# Mutating an antibody Fv against bacterial ferredoxin

The target was a bacterial ferredoxin: MSKYKITIDKNRCVGSTLCMMEAPDIFALDEEHQARVDNPDSDDDEGILAAAHACPMNAIFIEEIATGKRIWPRA

The starting Fv, with heavy (HC) and light (LC) chains each numbered sequentially, was: VH: EVQLVESGGGLVQPGGSLRLSCAASGFTVSKDVMHWVRQAPGKGLEWVGALFVKGELIYNSNLKSRFTISRDTSKNTVYLQMNSLRAEDTAVYYCARQVGRYYQFGRFYWGQGTLVTVSS VL: DIQMTQSPSSLSASVGDRVTITCRASESVVYLLSWYQQKPGKAPKLLIYNTDNLQSGVPSRFSGSGSGTDFTLTISSLQPEDFATYYCKQDLRPPYTFGQGTKVEIK

Structure prediction before any mutation:
């Protein structure tokens, strides 16, 4: 069970593929060559955070499910 | 020790087909992003395409219609299938491993290349 | 596609010289820019990744700088083994594109 909710801001994403490199079991490209979440229930919390931090456009938003707190990008 | 060994290059006539192999050792090809890059004699480097960990394929749109990348994980090998070859496809073809984890992006580890010559 | 333009296309320098090579991207690549060295008959060798990170085993006379669209590779004191062709590569997004190369020759 994932403790994070993952959201992709398609206005920011440039298709860098870095999220797919950091967390290949979770992120993929959609037909527009932008990031898509394929495994939202993954328990790879380290991979999820690494992918979000690696995105050069800060397009990956991470919210802690239990609290609703945004973890990334920083407010 | 990490090694990438390309093979399958040679002389082929225009319109012909050729399959290049990239045999890997020291790592598992399905756990990293694998690329093909080519270099025509005396020219610069041109990215051909990549095969991502979960099987996603991205090609240089200028080349994609004639080339196909695949892998066989049981042989730890990546392939480049080239069809309808033309003289301008003459190049050294390199496979490259990209380790993209822990903010180490852009780090390609290259094989020694295999020469493809397309000539009548 | 992101176009990468290197300057100069070639240069002649003496051992001990400071050499500077520039790379300009047609749009921002943020910091996702790598530099490679290639000697005749050999595969490219990674020198620098993420703008300014020196690859393990690369001499400290090599350094990188820049951001956005403008990047620089510097060799602080040119050595005989540094005569080669140098390429930048943008790593932001596919298709990954290389500069046309800069040939560094002995004067």
């Amino acid at each position: 069970m994932s403790k994070y909710k993952i959201t992709i801001d398609k206005n920011r994403c440039v298709g860098s593929t870095l999220c797919m490199m950091e967390a290949p079991d979770i992120f993929a490209l959609d037909e527009e060559h932008q990031a898509r979440v394929d495994n939202p229930d993954s328990d790879d919390d380290e991979g999820i955070l690494a992918a979000a931090h690696a995105c050069p456009m800060n397009a990956i938003f991470i919210e802690e499910i239990a609290t609703g707190k945004r973890i990334w990008p920083r407010a | 020790e990490v090694q990438l060994v390309e093979s399958g290059g040679g002389l082929v006539q225009p319109g012909g087909s050729l399959r290049l192999s990239c045999a890997a050792s020291g790592f598992t090809v399905s756990k990293d992003v694998m690329h093909w890059v080519r270099q025509a004699p005396g020219k610069g480097l041109e990215w051909v395409g990549a095969l991502f960990v979960k099987g996603e394929l991205i090609y240089n749109s200028n080349l994609k219609s004639r080339f196909t990348i695949s892998r066989d994980t049981s042989k730890n090998t990546v392939y480049l299938q080239m069809n309808s070859l033309r003289a301008e496809d003459t190049a050294v073809y390199y496979c490259a491993r990209q380790v993209g984890r822990y903010y180490q992006f852009g780090r390609f580890y290259w094989g020694q290349g295999t020469l493809v010559t397309v000539s009548s | 596609d992101i176009q990468m333009t290197q300057s100069p296309s070639s240069l002649s320098a003496s051992v001990g010289d400071r050499v500077t090579i520039t790379c300009r991207a047609s749009e921002s690549v943020v910091y996702l820019l790598s530099w490679y060295q290639q000697k005749p008959g050999k595969a490219p060798k990674l020198l620098i990744y993420n703008t300014d990170n020196l690859q393990s085993g690369v001499p400290s006379r090599f350094s990188g700088s820049g951001s956005g669209t403008d990047f620089t590779l510097t060799i602080s004191s040119l050595q005989p083994e540094d005569f080669a062709t140098y390429y930048c590569k943008q790593d932001l997004r596919p298709p990954y594109t290389f500069g046309q190369g800069t040939k560094v020759e002995i004067k």

All structures and binding outcomes here came from computation, and none was measured.

## HC E56->D, G100->W and R101->L

HC E56 rested on target M20, HC G100 grazed target M21 and E22, and HC R101 lay against E22, hydrogen-bonding to its backbone. The model indicated that if these mutations were made, binding would probably be severely compromised. No reliable pose emerged to show why, and the starting design remained the baseline.

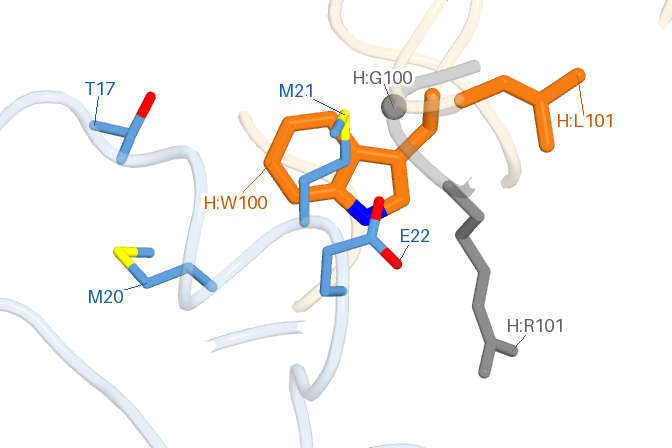
HC G100->W and R101->L near target T17, M20, M21 and E22, with old side chains gray, new ones orange and target residues blue. The close-ups each come from a single predicted structure, whose polar contacts are dashed; some don't hold up in repeat predictions, and the text doesn't count them.

## HC E56->D and LC L92->V

HC E56 contacted target M20, and LC L92 sat against target V14 and P56. When introduced, the pair was predicted to impair binding greatly. The variant could not be placed with confidence. Both mutations kept the chemistry but shortened the side chain, so reach may have mattered.

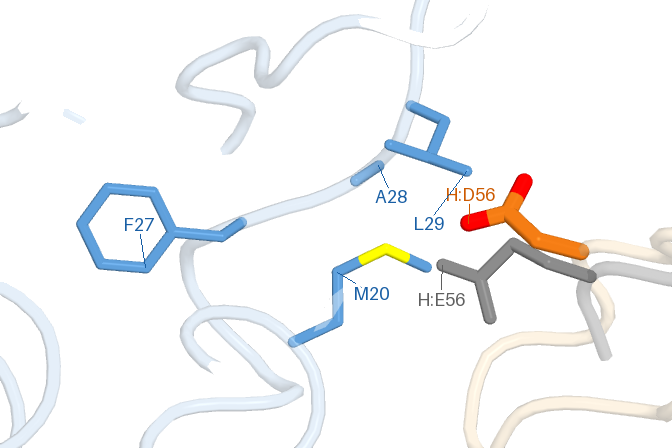
HC E56->D near target M20, F27, A28 and L29.

## HC I58->K, LC Y31->K and LC L92->V

HC I58 brushed target T17 and L29, LC Y31 brushed target A54, and LC L92 met target V14 and P56. Per the model, these mutations probably lowered affinity sharply. No dependable structure resulted, though LC L92->V, shared with the previous variant, was a suspect.

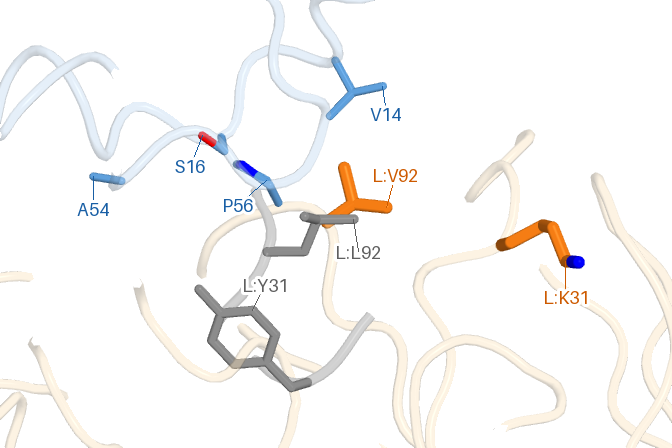
LC L92->V and Y31->K near target V14, S16, A54 and P56.

## HC E56->A and LC L92->D

The original residues touched target M20 (HC E56) and target V14 and P56 (LC L92). Were both replaced this way, binding would be expected to suffer badly. The pose was uncertain, but a charged aspartate would plausibly be a poor partner for nonpolar valine and proline.

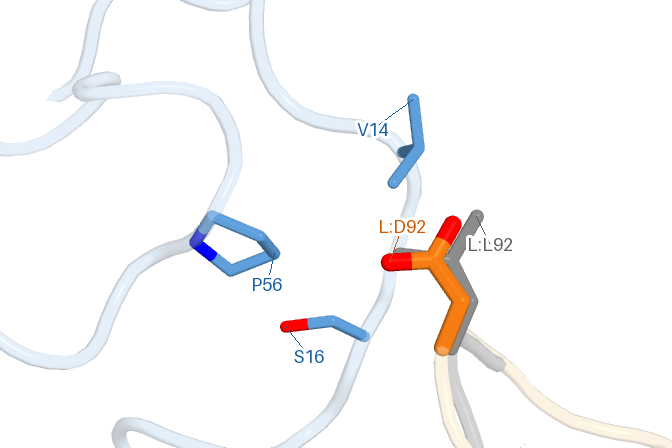
LC L92->D, overlaid on the baseline pose, near target V14, S16 and P56.

## HC F52->Y, LC V30->I and LC L92->P

HC F52 lay across target T17, M20 and M21, LC V30 skimmed target P56 and M57, and LC L92 covered target V14 and P56. Once introduced, the mutations impaired predicted binding.

HC Y52 kept the ring's contacts and added a hydrogen bond to target T17, while LC I30 settled on target P56 and LC R93 on target V14. However, LC P92 only grazed target S16, and LC L32 lost target L18. Those losses may have outweighed the gains.

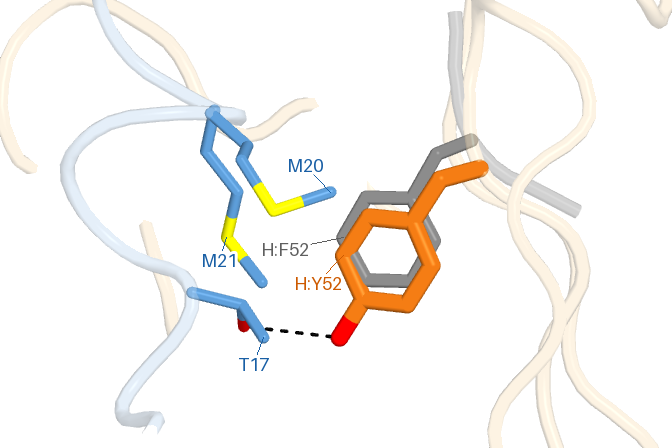
HC F52->Y near target T17, M20 and M21.

## HC G100->F, R101->N and Y102->H

HC G100 lay at the edge of target M21 and E22. HC R101 bonded to the backbone of E22, and HC Y102 bonded to E22 through its own backbone. According to the model, affinity probably fell steeply. No pose was trustworthy, but a large ring replacing glycine might have crowded the loop.

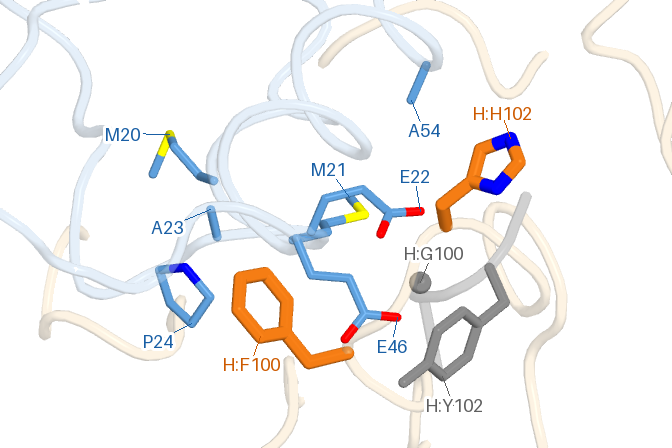
HC Y102->H and G100->F, overlaid on the baseline pose, near target M20 to P24, E46 and A54.

## HC F52->I and LC D91->A

HC F52 spanned target T17, M20 and M21, whereas LC D91 had no lasting target contact. If both mutations were made, the model suggested, binding would be much weaker. The complex was left unresolved; a branched isoleucine perhaps could not cover the same surface as a flat ring.

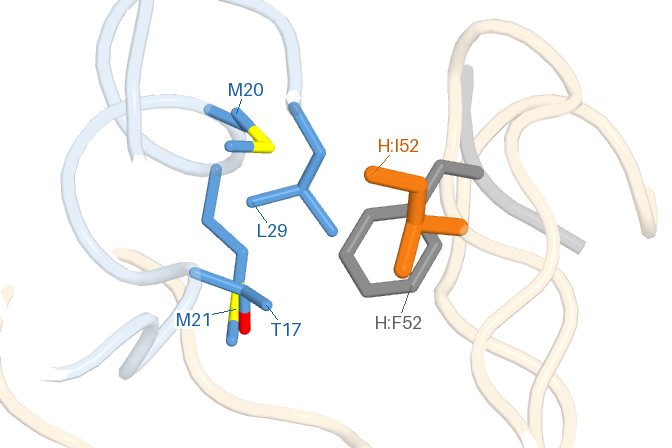
HC F52->I near target T17, M20, M21 and L29.

## HC G100->Y, Y102->H and Y103->M

HC G100 lightly touched target M21 and E22. The backbones of HC Y102 and Y103 bonded to E22, and Y103 also leaned on target H53 and A54. Introduced together, the mutations severely impaired computed binding. No credible pose formed, although an aromatic residue at HC 100 was again a possible cause.

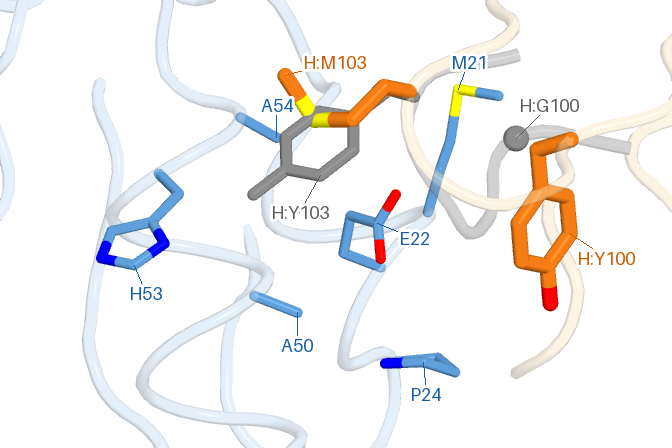
HC Y103->M and G100->Y near target M21, E22, H53 and A54.

## HC F52->R and R101->M

HC F52 covered target T17, M20 and M21, and HC R101 held target E22. Per the model, the pair probably cut affinity drastically. The binding geometry stayed uncertain. Putting a charge against the methionines, or removing the arginine's hydrogen-bonding group, could each have been costly.

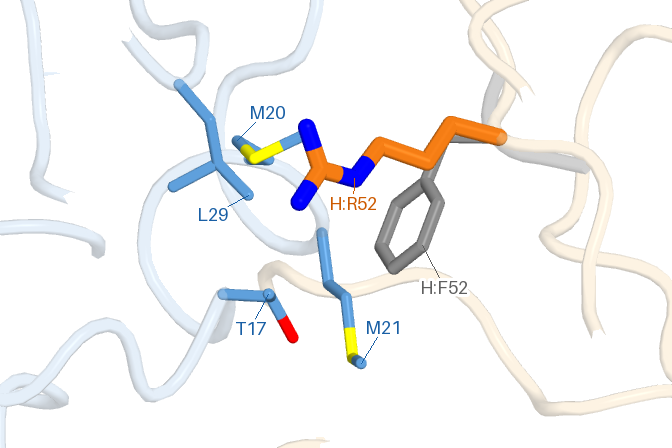
HC F52->R, overlaid on the baseline pose, near target T17, M20, M21 and L29.

## HC F52->M and K54->R

HC F52 contacted target T17, M20 and M21, while HC K54 lay along target P24 and formed a salt bridge with target D25. Were these mutations made, binding would be expected to weaken.

HC M52 retained only target M20, and HC F105 lost target M21. HC R54 kept target P24 but moved its salt bridge to target D38. Thinner packing around M21 was a plausible cause, though the shifted charge pair could have contributed.

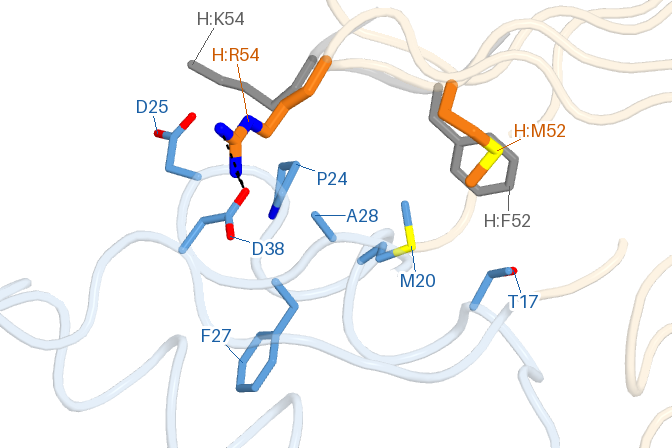
HC K54->R and F52->M near target T17, M20, P24, D25 and D38.

## HC R101->S and LC R93->Y

HC R101 engaged target E22, and LC R93 skirted target V14, G15 and S16. When introduced, the pair greatly impaired modelled binding. No convincing pose was found, but serine was probably too short to replace the arginine's contacts.

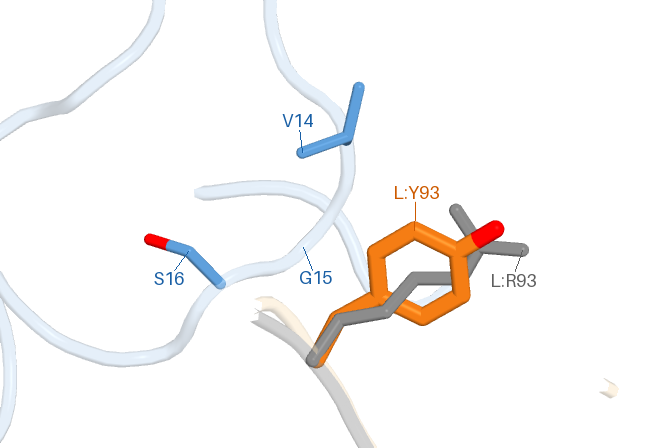
LC R93->Y, overlaid on the baseline pose, near target V14, G15 and S16.

## HC F105->H and LC R93->K

HC F105 nestled among target L18, M21, E22 and A54, and LC R93 brushed target V14, G15 and S16. According to the model, these mutations probably boosted affinity, and the variant became the baseline.

HC H105 packed against target L18 and E22 and hydrogen-bonded to E22, while LC K93 kept the same faint contacts. A small polar ring may have suited the neighboring glutamate, although neither mutation was tested alone.

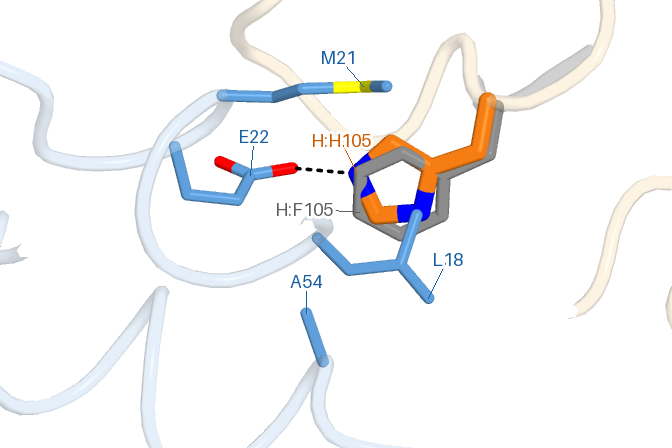
HC F105->H near target L18, M21, E22 and A54.

## HC Y103->G and LC P94->Y

HC Y103 touched target A54 and bonded through its backbone to target E22, while LC P94 rested on target T17. If both mutations were made, the model indicated, binding would probably improve. Both were carried forward.

LC Y94 packed against target T17 and hydrogen-bonded to it, while LC Y96 lost its own bond there. HC G103 only grazed target E22. Tyrosine may have fitted T17 better, but this exchange of contacts did not clearly explain the gain.

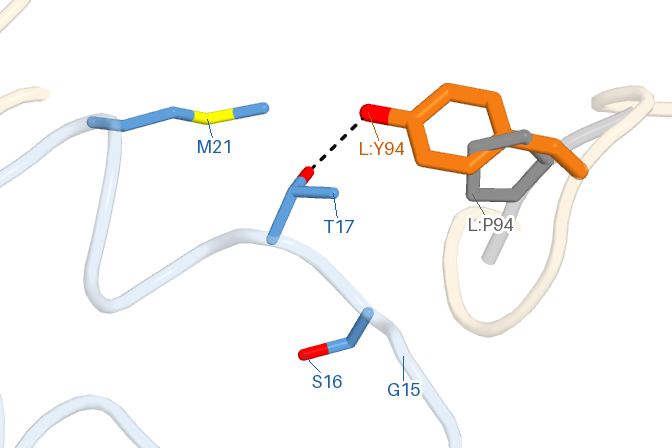
LC P94->Y near target G15, S16, T17 and M21.

## HC V99->L and Y102->G

HC V99 had no persistent target contact, and HC Y102 bonded to target E22 through its backbone. When introduced, the pair had little effect on predicted binding, so the baseline was retained. HC L99 made no stable contact either, and HC G102 kept the backbone bond, suggesting that the tyrosine ring was dispensable.

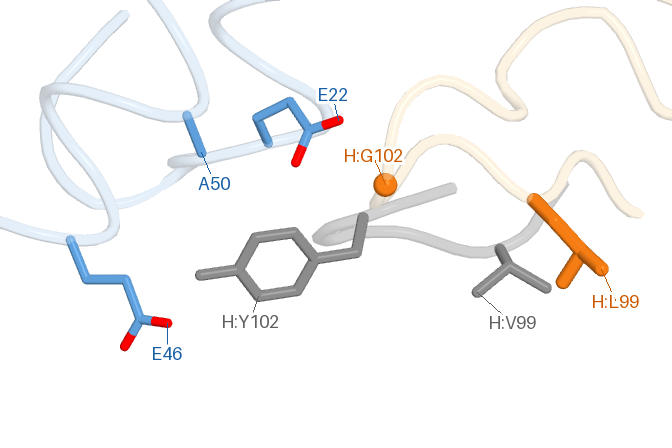
HC Y102->G and V99->L with target E22, E46 and A50.

## HC V53->P, HC G100->A and LC D91->Y

HC V53 touched target P24, HC G100 just reached target M21, and LC D91 made no regular target contact. Per the model, these mutations probably raised affinity, and all three entered the baseline.

HC A100 packed against target M21, while neither HC P53 nor LC Y91 consistently touched the target. The added methyl group may have filled a small gap, though the other mutations could have helped by shaping their loops.

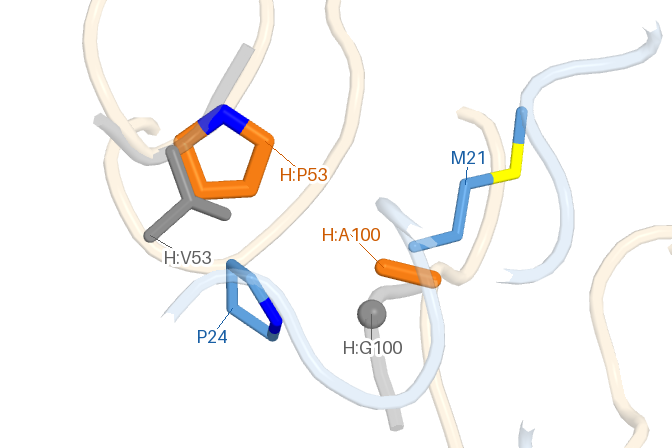
HC G100->A and V53->P near target M21 and P24.

## HC A100->L and LC Y31->R

HC A100 sat against target M21, and LC Y31 skimmed target A54 and P56. Were these mutations made, binding would be expected to deteriorate sharply, and neither was kept.

HC L100 still met target M21, but LC R31 had no stable contact. HC K54 lost target P24, and HC R101 lost its bond to the backbone of target E22. The larger leucine may have pushed nearby contacts apart.

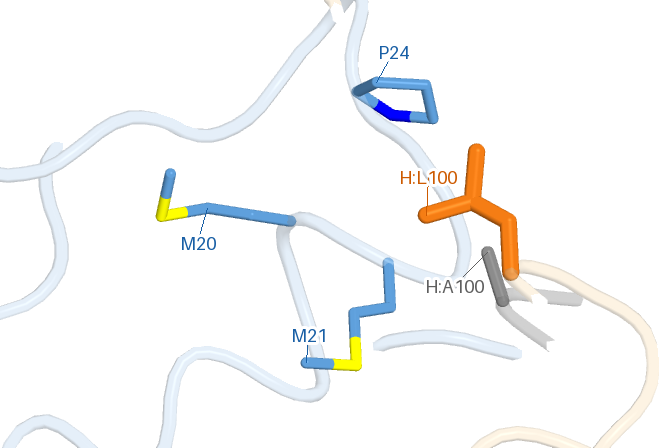
HC A100->L near target M20, M21 and P24.

## HC V33->I, HC H105->Y and LC Y94->I

In this baseline, HC V33 touched target M21, HC H105 touched target L18, and LC Y94 packed against and hydrogen-bonded to target T17. Introduced together, the mutations greatly impaired predicted binding, and the baseline stood.

HC I33 kept target M21, and HC Y105 contacted target L18 and M21 and bonded to target E22. LC I94 merely brushed target G15 and T17. Losing the hold on T17 was a likely cost, though crowding around M21 was also possible.

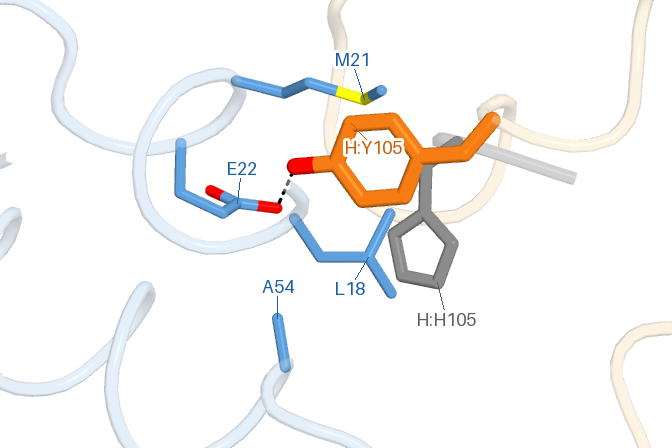
HC H105->Y near target L18, M21, E22 and A54.

## The resulting design

The best design combined HC V53->P, G100->A, Y103->G and F105->H with LC D91->Y, R93->K and P94->Y. It was predicted to bind far better than the start, with a confidently modelled interface.

Its sequence was: VH: EVQLVESGGGLVQPGGSLRLSCAASGFTVSKDVMHWVRQAPGKGLEWVGALFPKGELIYNSNLKSRFTISRDTSKNTVYLQMNSLRAEDTAVYYCARQVARYGQHGRFYWGQGTLVTVSS VL: DIQMTQSPSSLSASVGDRVTITCRASESVVYLLSWYQQKPGKAPKLLIYNTDNLQSGVPSRFSGSGSGTDFTLTISSLQPEDFATYYCKQYLKYPYTFGQGTKVEIK

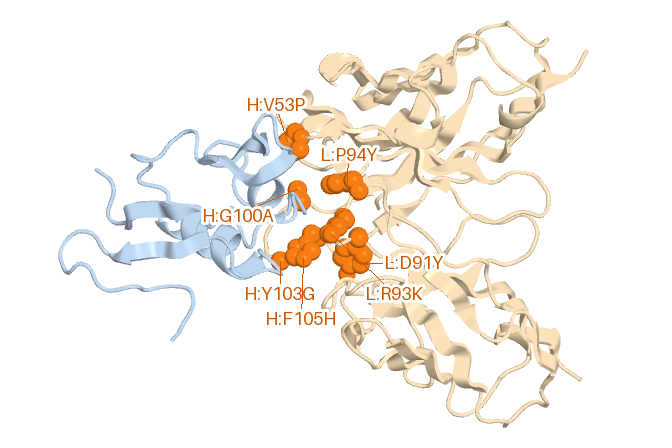
The final complex, with the target pale blue, the binder pale orange and side chains that differ from the start as orange spheres.

## What this ferredoxin wanted from a binder

Mutations always came in groups, so preferences at single positions remained inferences. The predictions favored close packing around target M20 and M21, supplied by HC V33, F52, E56, Q98 and A100, with phenylalanine at HC 52 and a small side chain at HC 100. LC L32, L92 and K93 covered the nonpolar patch formed by target V14 and P56.

They also favored polar partners beside that packing: lysine at HC 54 for target D25, tyrosine at LC 94 for target T17, and arginine at HC 101 for the backbone of target E22. HC 102 and 103 reached E22 through their own backbones and tolerated glycine. Histidine at HC 105 rested on target L18, although its bond to E22 did not persist in the final model.

The predictions argued against bulky residues at HC 100, shorter side chains at HC 56 or LC 92, and replacement of HC F52, HC R101 or LC Y94.